User: The target is the antitoxin Xre/MbcA/ParS toxin-binding domain-containing protein from Mycobacteriaceae.

Target sequence: MLGSFDEAVGPFYDADGVARRMRLTTQTVRRRAQSHRLLACPTAEGRLVFPVFQFNPDGTAVAGLEHVLTALASGTQDRWQVALWLSTPNDQFNGRTPCDALKAGASVAVQSVAEQTADRWRH

Starting binder: MIYRYIFRVLVKNKDGIYGLKEKFSKYFKNKKEARKFLKKYVKKKKLKKKNLFFFEFFDKKFKKR

Co-folded model of the target and the binder:
């Protein structure tokens, strides 16, 4: 079937798509990306794409996302690395992805593991 | 040392969502060379900026012999 990494991280919105989904301006969407409230990944041509996995069906971002993104940002500036981490099955979450664990309400646990992960990325 | 770089070409669908169109790996000594290749690849394929996004991702895989 299809490759695991690309299935895990994608699909994506662009900033306009997020703005429509969240009922925000694109300016506000970009500000939220800069402030770690949304995960935005840069493309080679300089545009941002936003992994769909970070959104609930009602258009809001997954609860607890901001704290996790803030923690991971202390360990890396590579937002694709962050996206990969959030979307990769992890034994610390019984084989779930960190994002799925957030969706299940385990935000404190996910934030704790994110902090440990960021520390490892720094060293 | 040479490193594996994974290149992804995204395509926007009718719903405004970008999905993966192509994925492939190439090996380069650094990001600069990978970026040069990506620029040539985009030009060679005549990809439309309006409908496609390009991204690069790399993974340290090999060391120079």
């Amino acid at each position: 079937m299809l490759g695991s990494f690309d299935e895990a991280v994608g699909p994506f919105y662009d900033a306009d798509g997020v703005a429509r989904r969240m009922r925000l301006t694109t300016q506000t969407v970009r500000r939220r990306a800069q402030s770690h409230r949304l995960l935005a990944c840069p493309t080679a041509e300089g545009r941002l794409v936003f992994p769909v996995f970070q959104f609930n069906p009602d258009g809001t971002a997954v609860a607890g996302l901001e704290h996790v993104l803030t923690a991971l940002a202390s360990g890396t500036q590579d937002r694709w690395q962050v996206a990969l981490w959030l979307s990769t099955p992890n034994d610390q979450f019984n084989g779930r992805t960190p994002c799925d664990a957030l969706k299940a309400g385990a935000s404190v646990a996910v934030q704790s593991v994110a902090e440990q992960t960021a520390d490892r990325w720094r060293h | 040392m040479i490193y594996r770089y994974i290149f992804r070409v995204l395509v926007k669908n009718k719903d405004g969502i970008y999905g993966l169109k192509e994925k492939f790996s190439k090996y380069f000594k650094n990001k600069k060379e990978a970026r040069k290749f990506l620029k040539k690849y985009v030009k060679k394929k005549k990809l439309k900026k309006k409908n496609l996004f390009f991204f690069e991702f790399f993974d340290k895989k090999f060391k120079k012999r």

All structures and outcomes here are computed predictions, not laboratory measurements.

The first mutant is Arg8→His + Leu10→Trp + Phe57→Tyr. On the binder's strands, Arg8 touches target Phe5 and salt-bridges Asp6, Leu10 touches target Phe12, and Phe57 touches Phe5. Is the prediction stronger binder, weaker binder or no change?

Model: Stronger binder, and it becomes the running best. The pose shifts: His8 and Trp10 hydrogen-bond to target Asp6, Trp10 also covers Gly10, Pro11 and Phe12, and Tyr57 meets Gly3 and Ser4. Binder Lys23 gains a salt bridge to target Glu7. The broader coverage may help, but no single change can take credit.

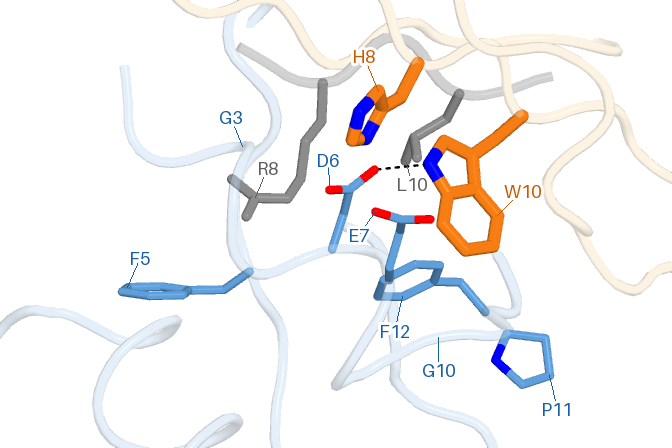
Leu10→Trp and Arg8→His near target Asp6, Glu7 and Phe12, with old side chains gray, new ones orange and target residues blue. Here and below, any dashes link polar atoms that lie close in one sampled model; the discussion ignores those that don't recur across predictions.

User: Binder Trp10 touches target Asp6 and Phe12, Tyr18 hydrogen-bonds to target Asp14 and Arg47, and Phe24 has no lasting contact. Is Trp10→Tyr + Tyr18→Phe + Phe24→Tyr bad news for predicted binding?

Model: No, it's neutral news. Tyr10 bonds to both the side chain and backbone of target Asp6. Phe18 lacks the hydroxyl bonds but keeps its backbone pairing with target Phe12, so gains and losses may cancel.

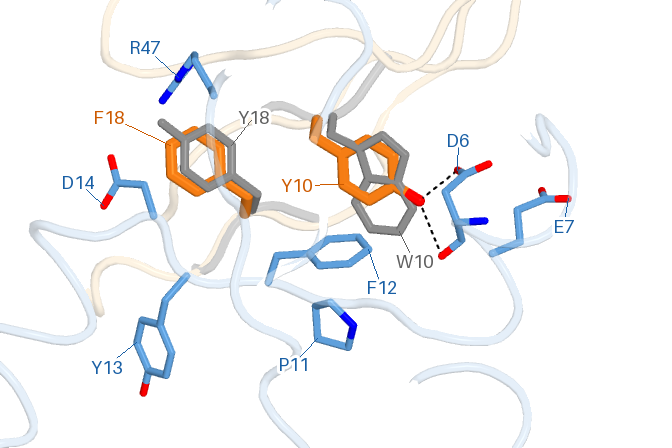
Tyr18→Phe and Trp10→Tyr near target Asp6, Phe12 and Asp14.

User: Binder Ile17 rests on target Pro11 and Tyr13, Tyr18 lies along Phe12 to Asp14, and Glu56 makes no stable contact. Is Ile17→Ala + Tyr18→Lys + Glu56→Tyr predicted to be deleterious?

Model: Yes, severely, and no reliable complex emerges. Losing neighboring hydrophobic side chains probably strips the second strand of its grip on this target loop.

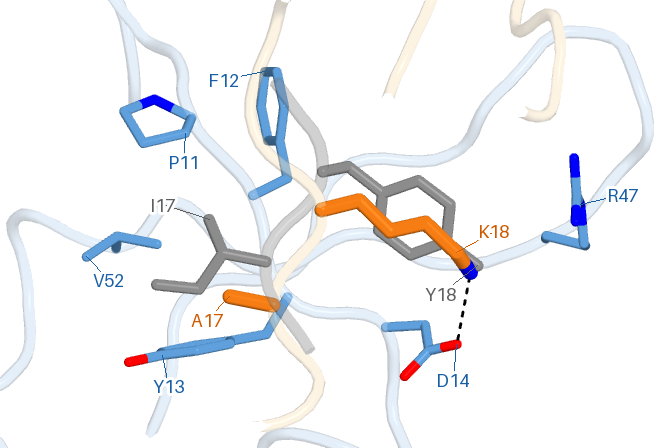
Tyr18→Lys and Ile17→Ala near target Pro11, Phe12 and Tyr13.

User: Besides Trp10 on target Asp6 and Phe12, the binder has Leu52 backbone-bonded to target Arg47 and Phe53 against Phe12, Thr43 and Val49. Is Trp10→His + Leu52→Phe + Phe53→Ile a predicted improvement over the running best?

Model: No, it's on par. His10 still bonds to target Asp6, Phe52 keeps the backbone bond, and Ile53 meets Arg47 and Val49. Each replacement apparently preserves enough of the old role.

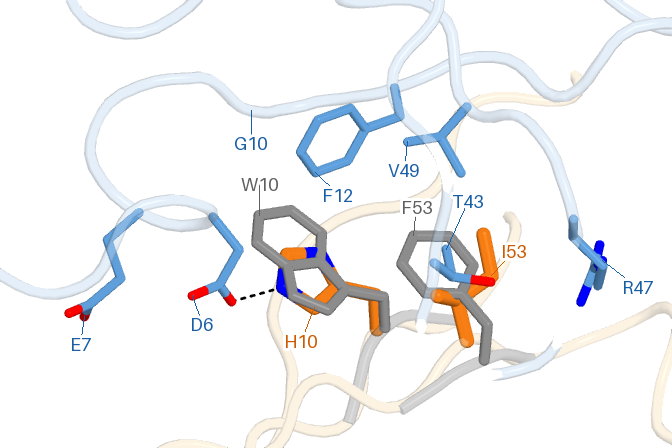
Trp10→His and Phe53→Ile near target Asp6, Phe12 and Val49.

User: Does Phe53→Leu alone, at that third-strand contact with target Phe12, Thr43 and Val49, outperform the running best in the predictions?

Model: Yes, it outperforms and is carried forward. Leu53 keeps target Phe12 and Val49 but leaves Thr43, while binder Trp10 also reaches target Glu7. Leucine may fit this hydrophobic patch more comfortably than a rigid ring.

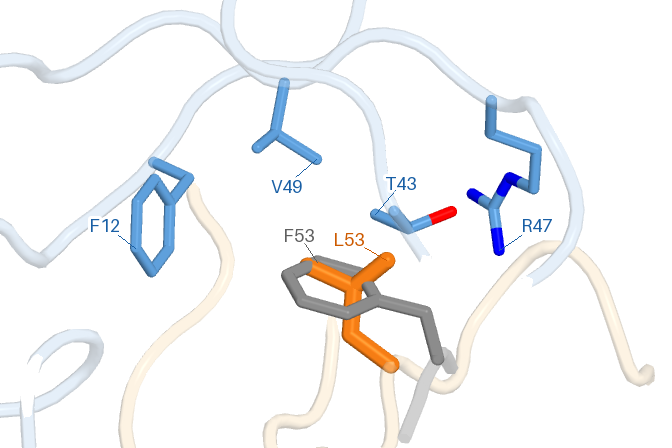
Phe53→Leu near target Phe12, Thr43 and Val49.

User: Binder Lys49 grazes target Arg47, Leu53 sits on Phe12 and Val49, and Phe55 touches target Phe5, Asp6, Phe12 and Trp80. If the running best acquires Lys49→Glu + Leu53→His + Phe55→Tyr, which way would predicted binding move?

Model: Sharply downward, with no dependable pose. Polar groups at binder positions 53 and 55 probably suit this largely hydrophobic surface poorly.

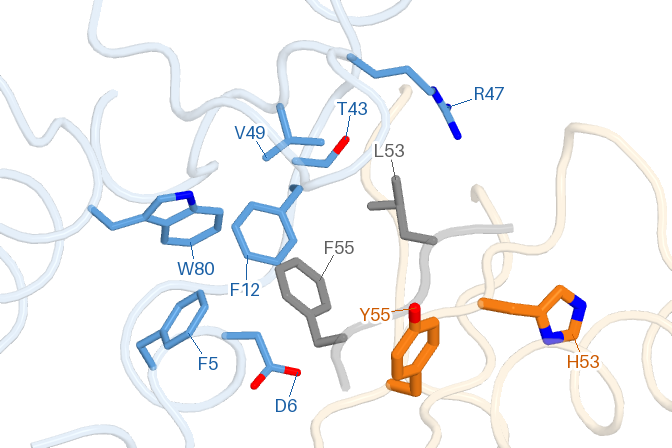
Leu53→His and Phe55→Tyr, overlaid on the earlier pose, near target Phe12, Val49 and Trp80.

User: Binder Tyr18 bonds to target Asp14 and Arg47, Lys23 salt-bridges Glu7, and Lys50 has a backbone bond to Arg47. Where do the predictions put Tyr18→Phe + Lys23→Arg + Lys50→Ser: stronger, weaker or no change?

Model: No change. Phe18 still covers target Phe12 to Asp14, Arg23 keeps the salt bridge, and Ser50 keeps the backbone bond. The hydroxyl at binder position 18 seems dispensable.

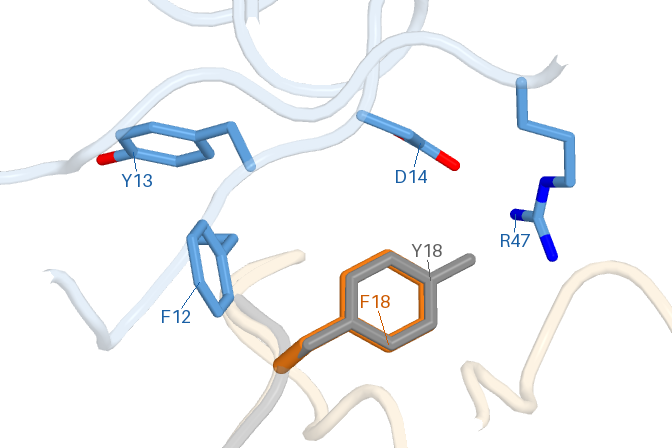
Tyr18→Phe near target Phe12, Tyr13, Asp14 and Arg47.

User: Binder Leu53 leans on target Phe12 and Val49. Is Leu53→Pro bad news in the predictions?

Model: Yes, binding suffers badly, and the binder finds no convincing placement. Proline lacks a backbone NH and restricts the chain, so it probably distorts the strand as well as removing leucine's packing.

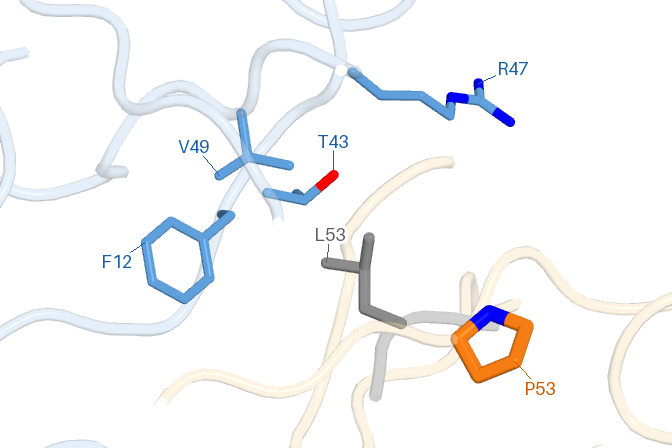
Leu53→Pro near target Phe12 and Val49.

User: On the binder's second strand, Gly16 skims the target around Tyr13, Tyr18 pairs with Phe12, and Leu20 touches Glu7. Is Gly16→Ala + Tyr18→Thr + Leu20→Thr deleterious to modelled binding?

Model: Yes, strongly, leaving no trustworthy pose. Losing the ring at binder position 18 is again a suspect, though the other changes could contribute.

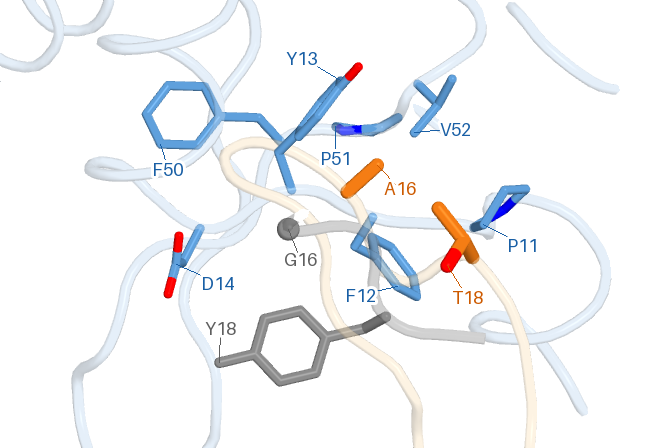
Tyr18→Thr and Gly16→Ala, overlaid on the earlier pose, near target Phe12, Tyr13 and Asp14.

User: Binder Leu20 touches target Glu7, Lys50 backbone-bonds to Arg47, and Leu53 meets Phe12 and Val49. Is Leu20→Lys + Lys50→Arg + Leu53→Val a computed improvement?

Model: No, it's a step backward. Arg50 keeps its bond, but Lys20 loses contact and Val53 reaches only target Val49. A new salt bridge from binder Lys21 to target Glu7 apparently cannot make up for the thinner packing.

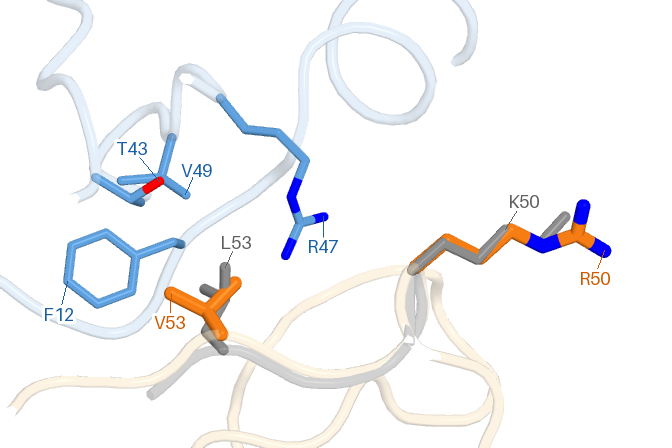
Leu53→Val and Lys50→Arg near target Phe12, Arg47 and Val49.

User: Binder Tyr18 lies along target Phe12 to Asp14, Lys23 pairs with Glu7, and Phe55 contacts Phe5, Asp6, Phe12 and Trp80. Is Tyr18→Thr + Lys23→Arg + Phe55→Val predicted to outperform the running best?

Model: No, it underperforms by far, without a credible complex. Arg23 was tolerated earlier, so losing one or both aromatic rings is the likelier cause.

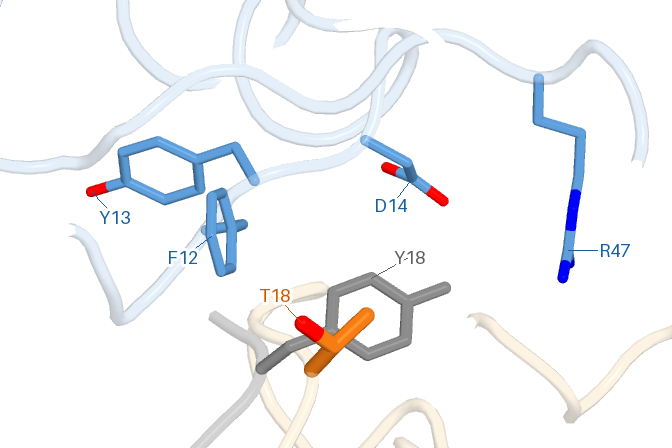
Tyr18→Thr near target Phe12, Tyr13 and Asp14.

User: Binder Lys12, on the first strand, salt-bridges target Asp14. Which way would Lys12→His move predicted binding?

Model: Steeply downward. His12 offers target Asp14 only a hydrogen bond, and binder Tyr18 loses its own bond to that residue. The aspartate seems to need a positive partner, and histidine is shorter and mostly uncharged.

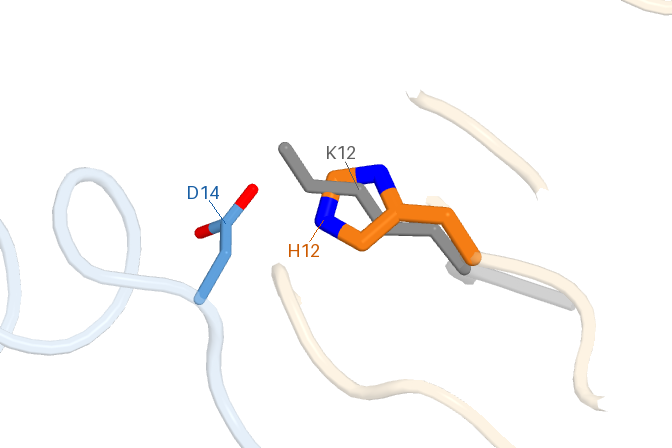
Lys12→His beside target Asp14.

User: Take Leu53→Ala, at the contact with target Phe12 and Val49. Is it a predicted stronger binder, weaker binder or no change?

Model: Weaker binder. Ala53 only brushes the target, and binder Phe55 loses target Phe5. New backbone bonds form to target Ala44 and Glu45, but a methyl group is probably too small to fill the patch.

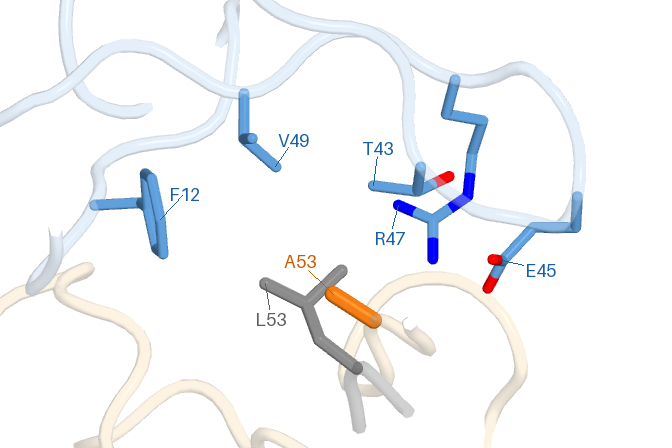
Leu53→Ala near target Phe12, Glu45 and Val49.

User: Binder Leu52 contacts target Arg47 through a backbone hydrogen bond. Is Leu52→Glu bad news for computed binding?

Model: Yes, binding suffers greatly. Glu52 loses that bond and forms no salt bridge with the arginine, while binder Phe55 slips off target Phe12. Since phenylalanine was tolerated here, a hydrophobic side chain may help hold the strand in place.

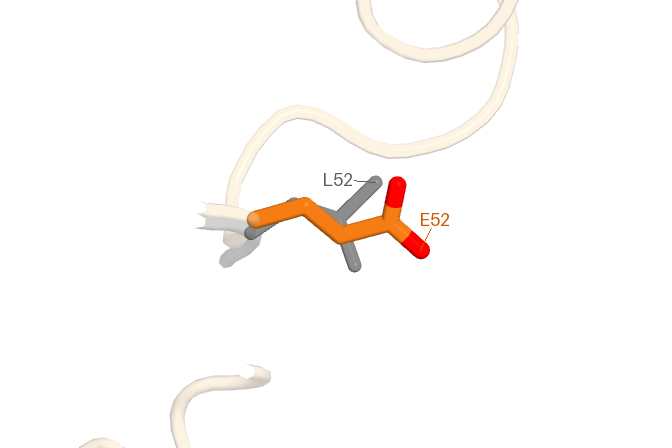
Leu52→Glu, with no target residue close enough to draw.

User: Binder Trp10 spans target Asp6, Glu7 and Gly10 to Phe12, Tyr18 bonds to Asp14 and Arg47, and Lys43, in the binder's helix, has no persistent contact. Is Trp10→Tyr + Tyr18→Phe + Lys43→Arg predicted to be deleterious?

Model: No, it is advantageous, and becomes the running best. Tyr10 bonds to target Asp6's side chain and backbone, Phe18 rests on Phe12 and Asp14, and Arg43 stays off the target. The same aromatic changes were neutral with Phe53 and Tyr24 in the binder, so context may matter; the contacts don't explain the gain.

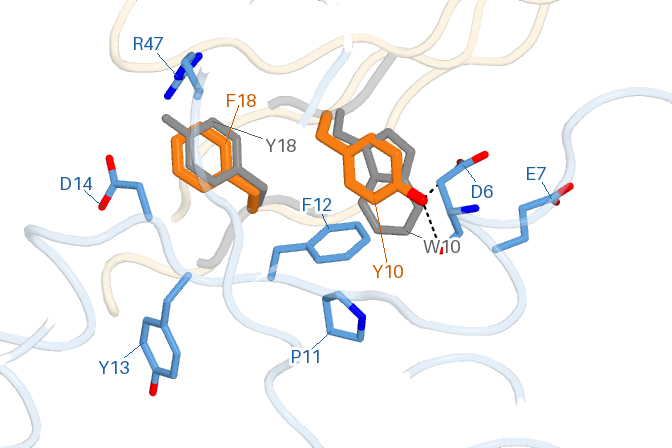
Tyr18→Phe and Trp10→Tyr near target Asp6, Phe12 and Asp14.

User: Binder Lys12 pairs with target Asp14, Lys50 backbone-bonds to Arg47, and Tyr57 now hydrogen-bonds to Asp6. Is Lys12→His + Lys50→Gln + Tyr57→Leu a predicted improvement?

Model: No, it's a large step backward. His12 hardly reaches target Asp14, Gln50 and Leu57 lose their contacts, and binder Phe18 stops packing against target Phe12. Given its earlier effect alone, Lys12→His may explain much of the drop.

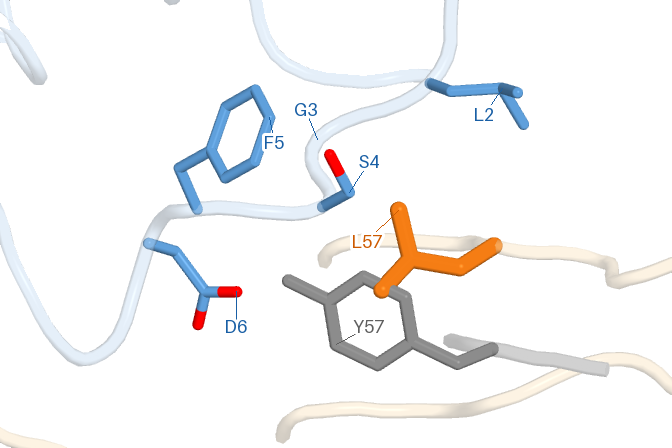
Tyr57→Leu near target Ser4, Phe5 and Asp6.

User: Binder Lys49, in a loop, only grazes target Arg47. Does Lys49→Glu outperform the running best in the predictions?

Model: No, they perform alike. Glu49 is just as peripheral, probably too far from the arginine for its charge to matter.

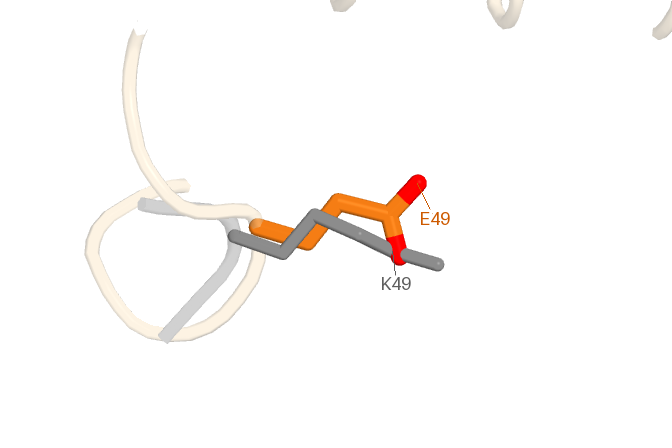
Lys49→Glu, with no target residue close enough to draw.

User: Binder Lys23 salt-bridges target Glu7. If the running best acquires Lys23→Arg, where would predicted binding go?

Model: Probably nowhere; it stays flat. Arg23 keeps the salt bridge, so either positive side chain seems to serve.

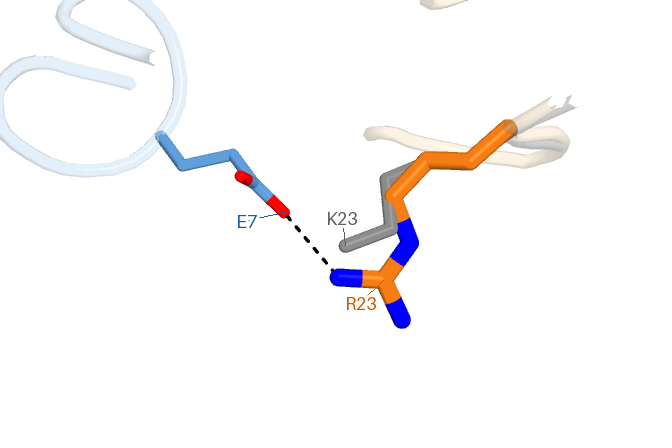
Lys23→Arg beside target Glu7.

User: Which design comes out best, and what does this target want?

Model: The best carries Arg8→His + Leu10→Tyr + Tyr18→Phe + Lys43→Arg + Phe53→Leu + Phe57→Tyr. It is predicted to bind far better than the start, with a confidently modelled interface.

Final binder: MIYRYIFHVYVKNKDGIFGLKEKFSKYFKNKKEARKFLKKYVRKKKLKKKNLLFFEYFDKKFKKR

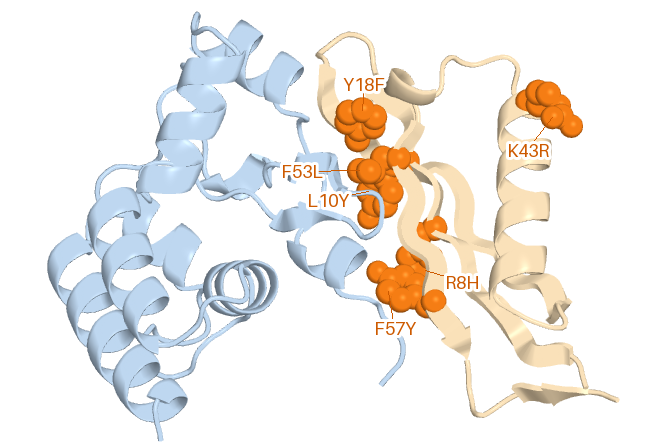
The whole final complex, with the target pale blue, the binder pale orange and side chains that differ from the start as orange spheres.

The predictions favor hydrophobic cover around target Phe12: an aromatic ring at binder position 18, backbone-paired with that residue, leucine at 53 reaching Val49, and phenylalanine at 55 reaching Trp80. Binder Ile17 adds packing on target Pro11 and Tyr13, though the evidence for 17, 18 and 55 comes only from combined changes.

They also favor partners for the target's acidic residues: hydrogen-bonding rings at binder positions 8, 10 and 57 for Asp6, lysine at 12 for Asp14, and lysine or arginine at 23 for Glu7. Binder position 52 does best staying hydrophobic, with its backbone bonded to target Arg47.

The changes to avoid, by these predictions, are histidine at binder position 12, glutamate at 52, proline or a small side chain at 53, and probably any loss of the rings at 18 and 55.